Q: The target is a Dabb family protein from an uncultured Tateyamaria species: MDRVFDGLSILEANPHADVISVRKNTHNDALSDEVDVVVYAEFRDTDALEAYKAHPLYQKSIDIVRPLRDLRVAADITF

The starting minibinder is: GRVRTREVVLVNVKPSPPSEVEVKEIEEAGLSGVRVEVREEDGRPVAIVRFRLRGVPFEAEMPFDPNDPERNERRILAAFRVAYRFLRQ

The predicted pose of the binder on its target:
């Protein structure tokens, strides 16, 4: 758990997000009890999102976390 | 337009499948367009599952074990359950 949280937390240094937050699930909200860590981010536009995904920290985080977890689920919502 | 992302990580997917009630609720929420692609990442098979739920596109990633189809299915169903609960917020 702590290594997974730390591996995701490096994303907070990614400069392309206007807002980014990495939190452990407190199990006090409506999320599934199975969820361990939540990453939330906002981007100015889809170009910024693409730059975020292209940034070395994005892949580095994936490489750290992928062998340590079972499931990653993500949604991108334009608003 | 602005873009918002939300990503969740499960260290361990629970062994029990969604209940019949949960499956029905997920289907009624508009689960569609399910596609599964298996890739190799660092010498390990990985499943990329894309789907829509209530019009929202989701992407899930999980280990894929060709010798354990029941475990692969449990992970896919867990992705649907997690996505459904995202939308209820």

A: All structures and outcomes here come from a prediction model rather than measurement, so real binding may differ.

Q: What does Arg75Gly + Ala79Lys + Gln89Leu do to the binder?

A: Predicted affinity is far lower, and the model cannot place the binder with confidence. In its second helix, Arg75 originally pairs with target Asp70, Ala79 rests against target Leu71, and the terminal Gln89 meets target Leu31. Losing a salt bridge while putting a charge beside a leucine could be costly, though the mutations cannot be judged separately. The starting design remains the best design so far, the base for each step until something outranks it.

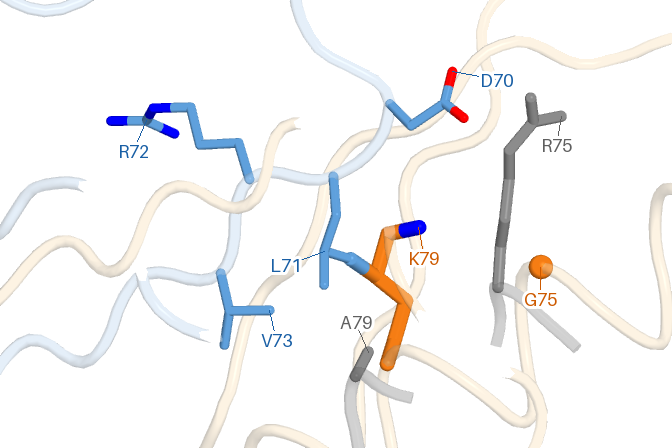
Ala79Lys and Arg75Gly near target Asp70, Leu71, Arg72 and Val73, with old side chains gray, new ones orange and target residues blue. Dashes in these pictures mark polar contacts in a single prediction; the text counts only contacts that most of the models share.

Q: And Lys14Arg, in a binder loop?

A: Predicted binding is essentially unchanged. Arginine keeps the positive charge, the salt bridge to target Asp33 and the contact with target Glu34.

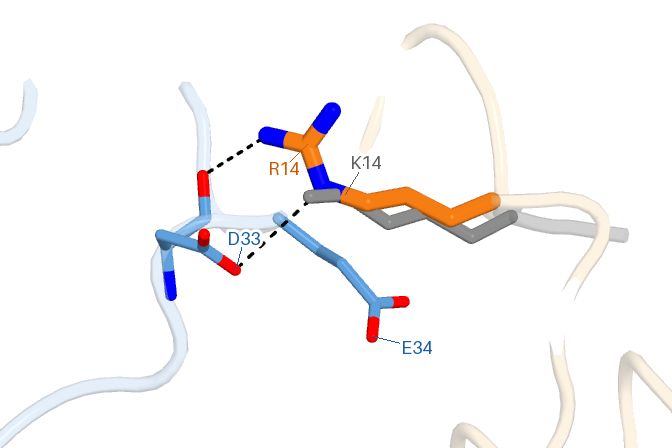
Lys14Arg beside target Asp33 and Glu34.

Q: How about Lys14Leu + Arg44Tyr + Arg75Leu?

A: This ranks worse. The binder loses its salt bridges from position 14 to target Asp33 and from 75 to target Asp70, and Tyr44 finds no stable partner where arginine grazed target Pro67. Leucine cannot complement those acidic residues, which may explain the drop.

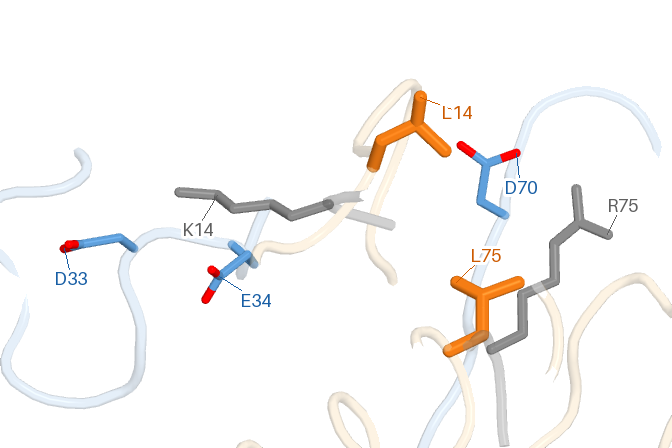
Arg75Leu and Lys14Leu with target Asp33, Glu34 and Asp70.

Q: What comes of Glu7Tyr + Leu10Glu + Arg85Gln?

A: The binder is less likely to bind, by the model. On its first strand, position 7 loses a salt bridge to target Arg72 and backbone pairing with target Val39, while position 10 loses its pairing with target Asp70 and Leu71. Gln85 only brushes target Ser32, which arginine lay against. Disrupted strand pairing is a plausible cause.

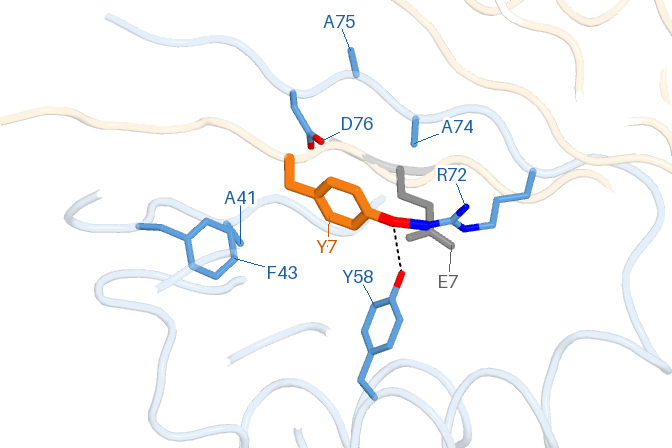
Glu7Tyr near target Arg72 and Ala74, with the old binder overlaid on the new pose.

Q: What about Val82Tyr, in the second helix?

A: It is predicted to be harmful. Valine sits against target Val73, whereas tyrosine meets target Val35 instead. The ring is probably too large for the space that valine fills.

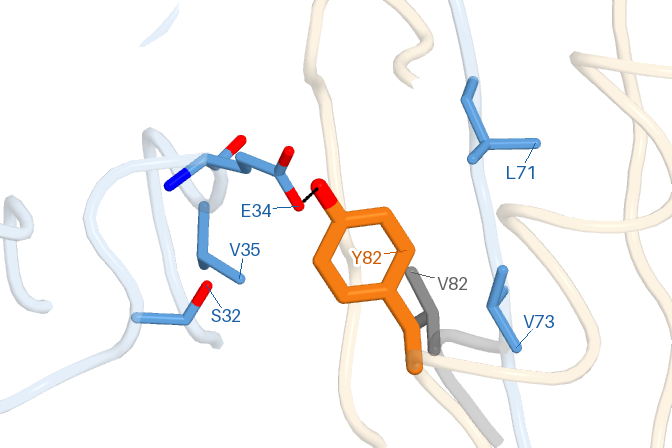
Val82Tyr near target Val35 and Val73.

Q: Does Glu41Tyr, on the second strand, matter?

A: It ranks about the same. Tyrosine still lies against target Arg66 but cannot form glutamate's salt bridge, so that charge pair seems dispensable.

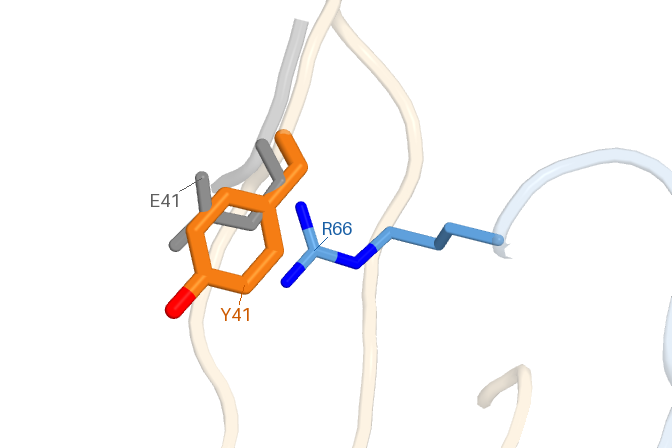
Glu41Tyr beside target Arg66.

Q: And Val56Ile, on the fourth strand?

A: Predicted affinity hardly moves. Valine nestles against target Ile77, while the larger isoleucine only skims it and target Ala75, adding no firm contact.

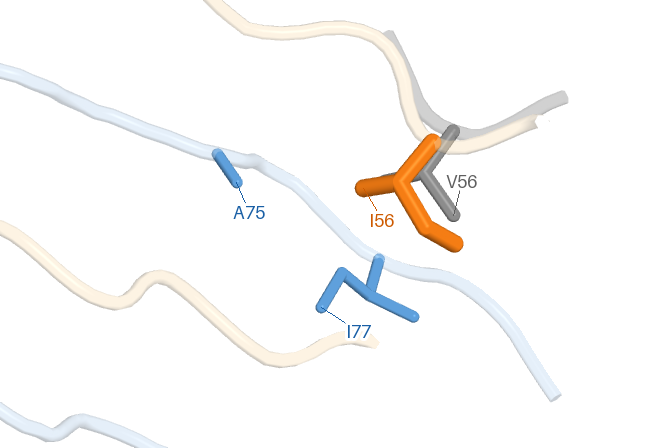
Val56Ile with target Ala75 and Ile77.

Q: What happens with Val3Arg + Val9Ile + Pro63Trp?

A: The set is predicted to be harmless, despite rearranged contacts. Binder position 9 pairs with target Val39 instead of Asp36 and Val37, suggesting that the first strand slides. Arg3 leaves target Phe43 for Thr78, and Trp63 trades contact with target Asp70 for hydrogen bonds to the target backbone at Arg66 and Arg69. Gains and losses may cancel.

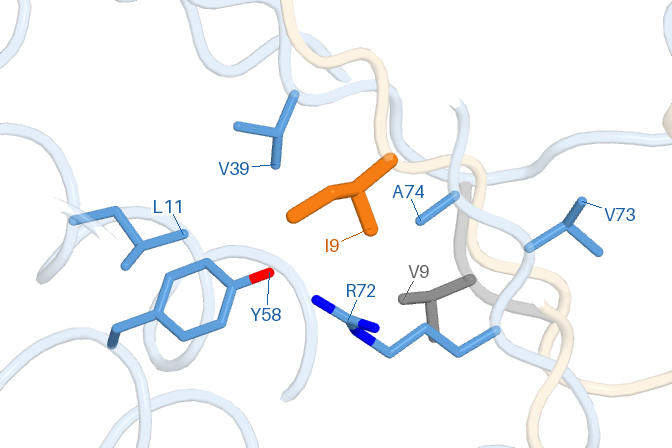
Val9Ile near target Val39 and Arg72, with the old binder overlaid on the new pose.

Q: What about Leu10Val?

A: Predicted binding stays level. Valine keeps leucine's contacts with target Glu34, Val35 and Leu71, along with the backbone pairing, so a smaller hydrophobic side chain appears sufficient.

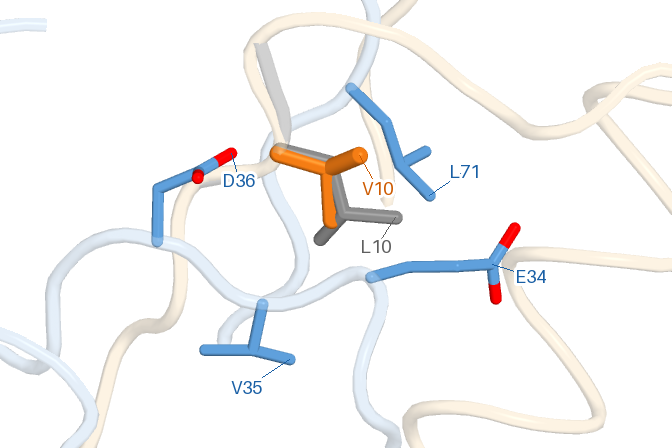
Leu10Val among target Glu34, Val35, Asp36 and Leu71.

Q: And Arg71Lys, in the second helix?

A: The ranking is much the same, although lysine loses the salt bridge to target Asp70. Binder Arg75 also pairs with that aspartate, perhaps making this bridge redundant.

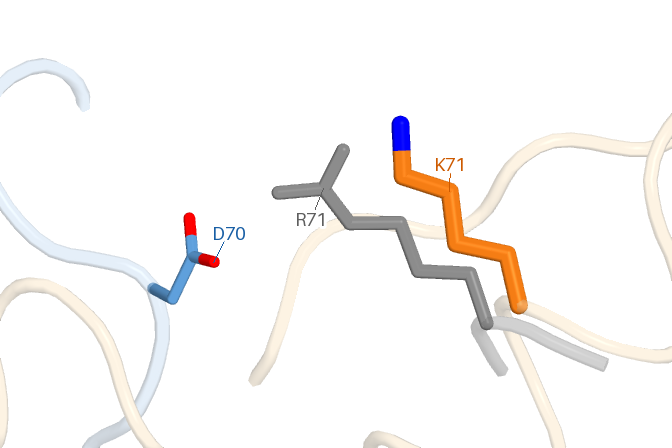
Arg71Lys near target Asp70.

Q: How does Glu7Val + Lys14Arg + Glu59Trp fare?

A: Predicted affinity is lower. Binder Val7 gives up the salt bridge to target Arg72, shifts its pairing from target Val39 to Ala41, and meets target Phe43 and Leu49. Arg14 loses the bridge to target Asp33 that it keeps as a lone mutation, while Trp59 retains backbone pairing with target Ala74. The lost charge pairs may contribute, but no single mutation can be blamed.

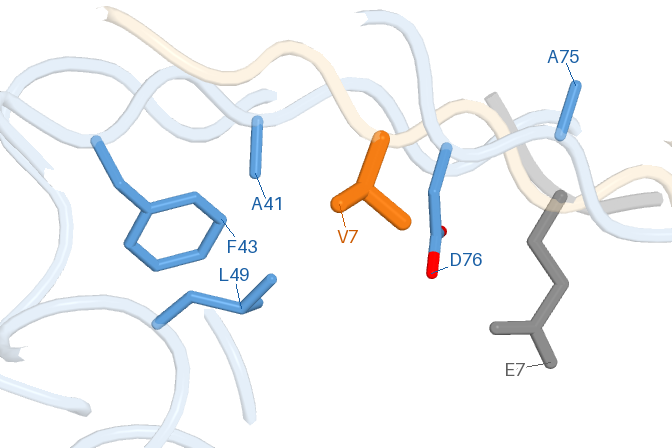
Glu7Val near target Ala41, Phe43 and Leu49, with the old binder overlaid on the new pose.

Q: What of Val11Tyr + Met62Thr + Gln89Tyr?

A: It ranks worse. Binder Tyr11 loses backbone pairing with target Asp70 but reaches target Leu8, Val39, Val65, Arg69 and Arg72. Meanwhile, Thr62 and binder Ala79 both lose contact with target Leu71, and Tyr89 only grazes target Leu31. The tyrosine's new contacts may not repay the disturbance around that target Leu71 patch.

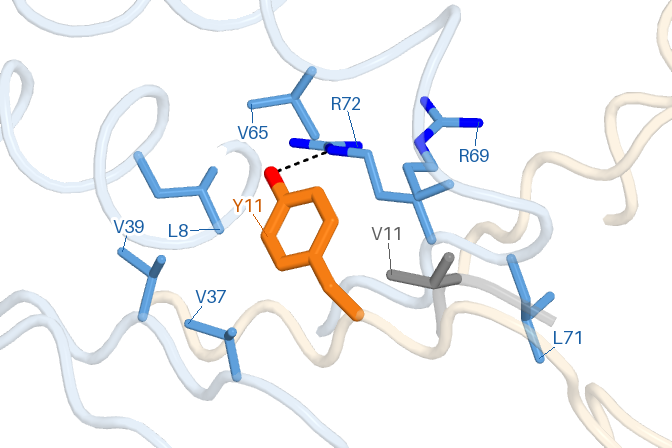
Val11Tyr among target Leu8, Val39, Val65, Arg69 and Arg72, with the old binder overlaid on the new pose.

Q: And Asn12Arg, on the first strand?

A: The binder is about as likely to bind, by the model. Both side chains merely brush target Asp36 and Asp70, so the added positive charge gains no salt bridge.

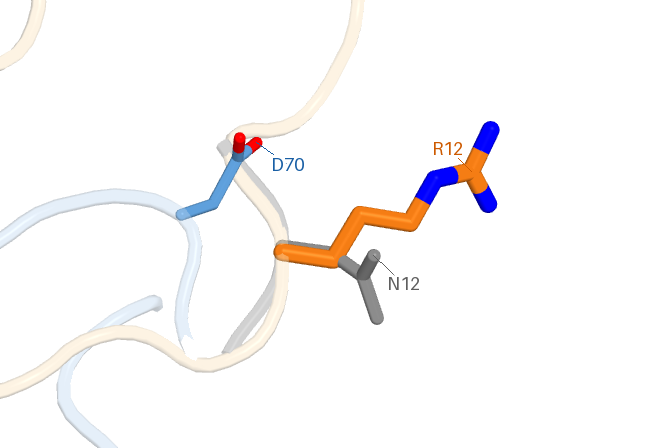
Asn12Arg near target Asp70.

Q: What follows from Glu7Ile + Phe58Leu + Met62Phe?

A: Predicted binding is about unchanged. Binder Leu58 and Phe62 preserve the hydrophobic contacts with target Ala75 and Leu71, respectively. Ile7 moves to target Ala41, Phe43 and Leu49, as valine does, so losing the bridge to target Arg72 need not be harmful.

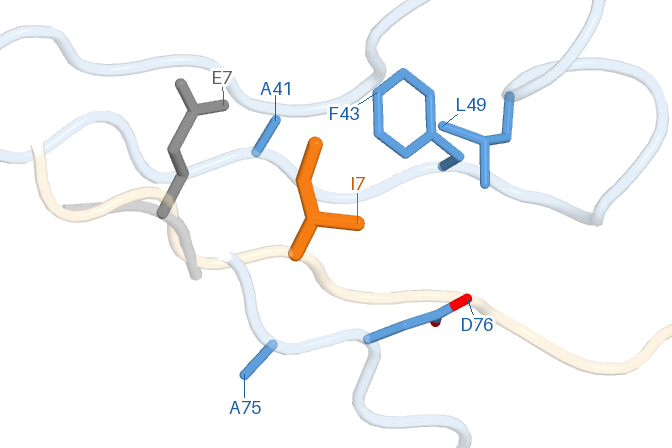
Glu7Ile near target Ala41, Phe43 and Leu49, with the old binder overlaid on the new pose.

Q: What does Glu41Ala + Pro57Met + Phe86Tyr do?

A: Predicted affinity is far higher, making this the best design so far, with all three carried forward. Binder Ala41 still touches target Arg66, without the salt bridge. Met57, like proline, only skims target Ala74 to Asp76, and Tyr86 keeps the ring against target Leu31. Binder Val82 gains contact with target Glu34. These modest changes do not explain so large a gain, and no one mutation can take the credit.

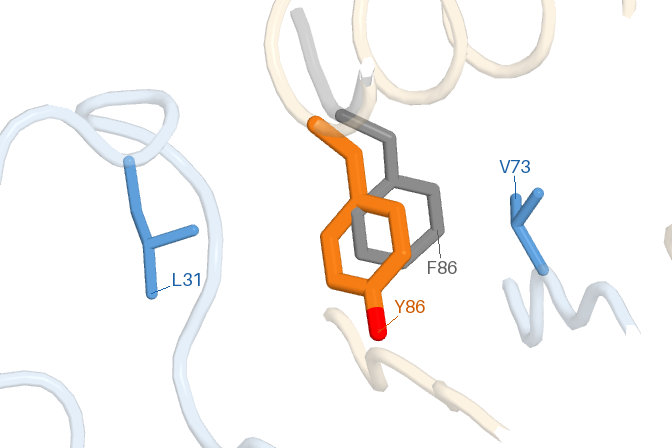
Phe86Tyr with target Leu31 and Val73.

Q: And Ala78Leu, in the second helix of that design?

A: Predicted binding is reduced, so alanine stays. Leucine presses on target Leu71, which alanine hardly reaches, but binder Val13 loses its hold on target Asp70 and Leu71, and binder Lys14 loses its bridge to target Asp33. The extra bulk probably displaces that loop.

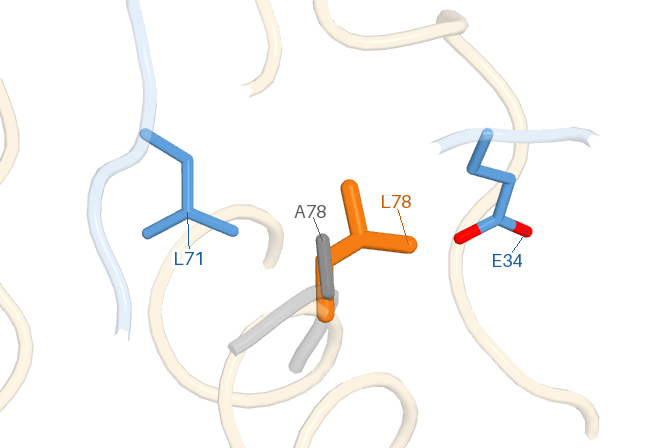
Ala78Leu near target Glu34 and Leu71.

Q: What about Thr5Pro, just before the first strand?

A: It is predicted to be helpful and joins the best design so far. The pose shifts: threonine pairs with target Ala41, whereas proline pairs with target Phe43 and settles among Phe43, Asp45, Thr46 and Leu49. Binder Arg4 gains a salt bridge to target Asp18, and binder Arg6 pairs with target Ile77, while binder Arg2 releases target Arg44 and Phe79. Similar sliding brings no gain in earlier steps, so the fit of proline's rigid, nonpolar ring may be what counts.

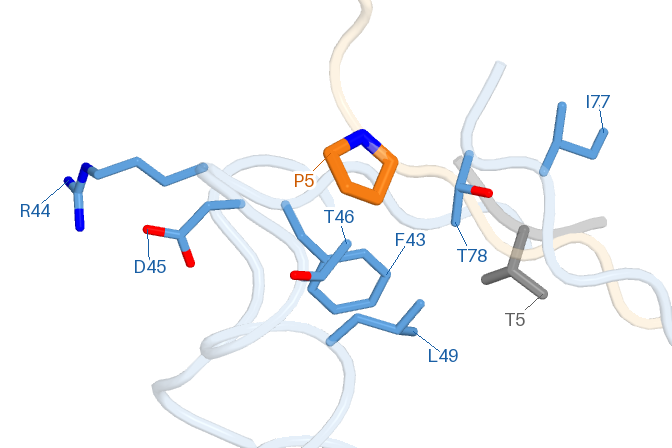
Thr5Pro near target Phe43, Asp45, Thr46 and Leu49, with the old binder overlaid on the new pose.

Q: And Arg4Lys + Val9Ile + Leu10Val?

A: This ranks about the same and is not kept. Binder Lys4 loses the salt bridges to target Asp18 and Glu42. Ile9 adds side-chain contact with target Val39, and Val10 exchanges target Val35 for Asp36. Both keep their backbone pairing, which may preserve the fit.

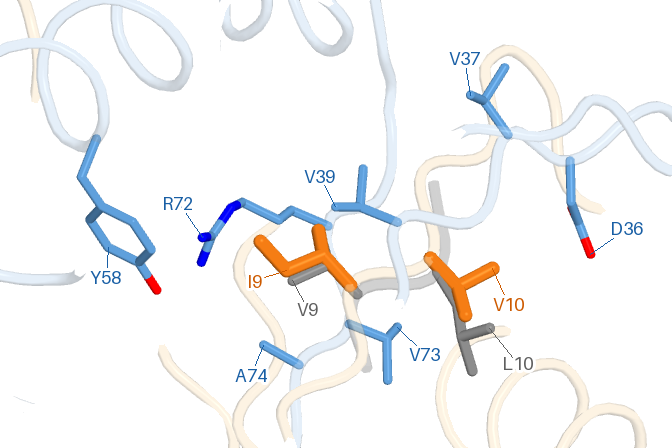
Val9Ile and Leu10Val near target Asp36, Val39, Arg72 and Val73, with the old binder overlaid on the new pose.

Q: Which design is best overall?

A: The one with Thr5Pro + Glu41Ala + Pro57Met + Phe86Tyr, which ranks far better than the start and has a confidently predicted interface: GRVRPREVVLVNVKPSPPSEVEVKEIEEAGLSGVRVEVREADGRPVAIVRFRLRGVMFEAEMPFDPNDPERNERRILAAFRVAYRYLRQ

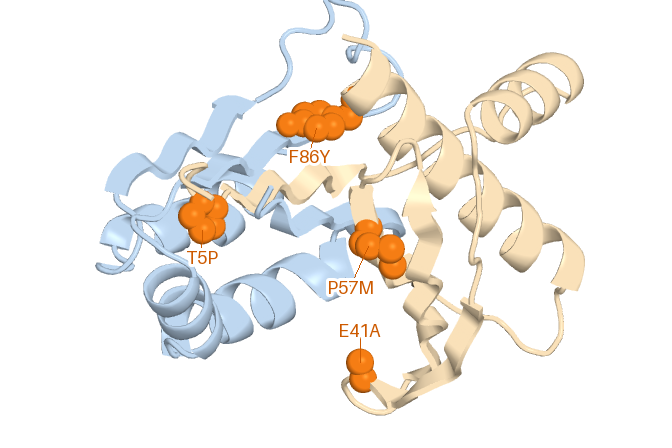
The final complex, target pale blue and binder pale orange, with side chains that differ from the start as orange spheres.

Q: What does this target want from a binder?

A: The predictions favor backbone pairing, with binder residues 5 to 13 running between the target stretches Asp36 to Phe43 and Asp70 to Ile77, and binder Glu59 and Glu61 pairing with target Ala74 and Arg72. Proline suits binder position 5, and moderate hydrophobic side chains suit 9 and 10. Nonpolar residues at binder 58, 62, 79 and 82 cover target Leu71, Val73 and Ala75. Binder Ala41, Met57 and Tyr86 are favored as a set.

Around that core, the final model pairs binder Arg75 with target Asp70, binder Arg81 with target Glu34, and binder Glu61 with target Arg66 and Arg69, although several other salt bridges appear expendable. The predictions argue against extra bulk at binder 78 or 82 and, less certainly because those mutations come in groups, against removing Arg75 or putting charges at 10 or 79.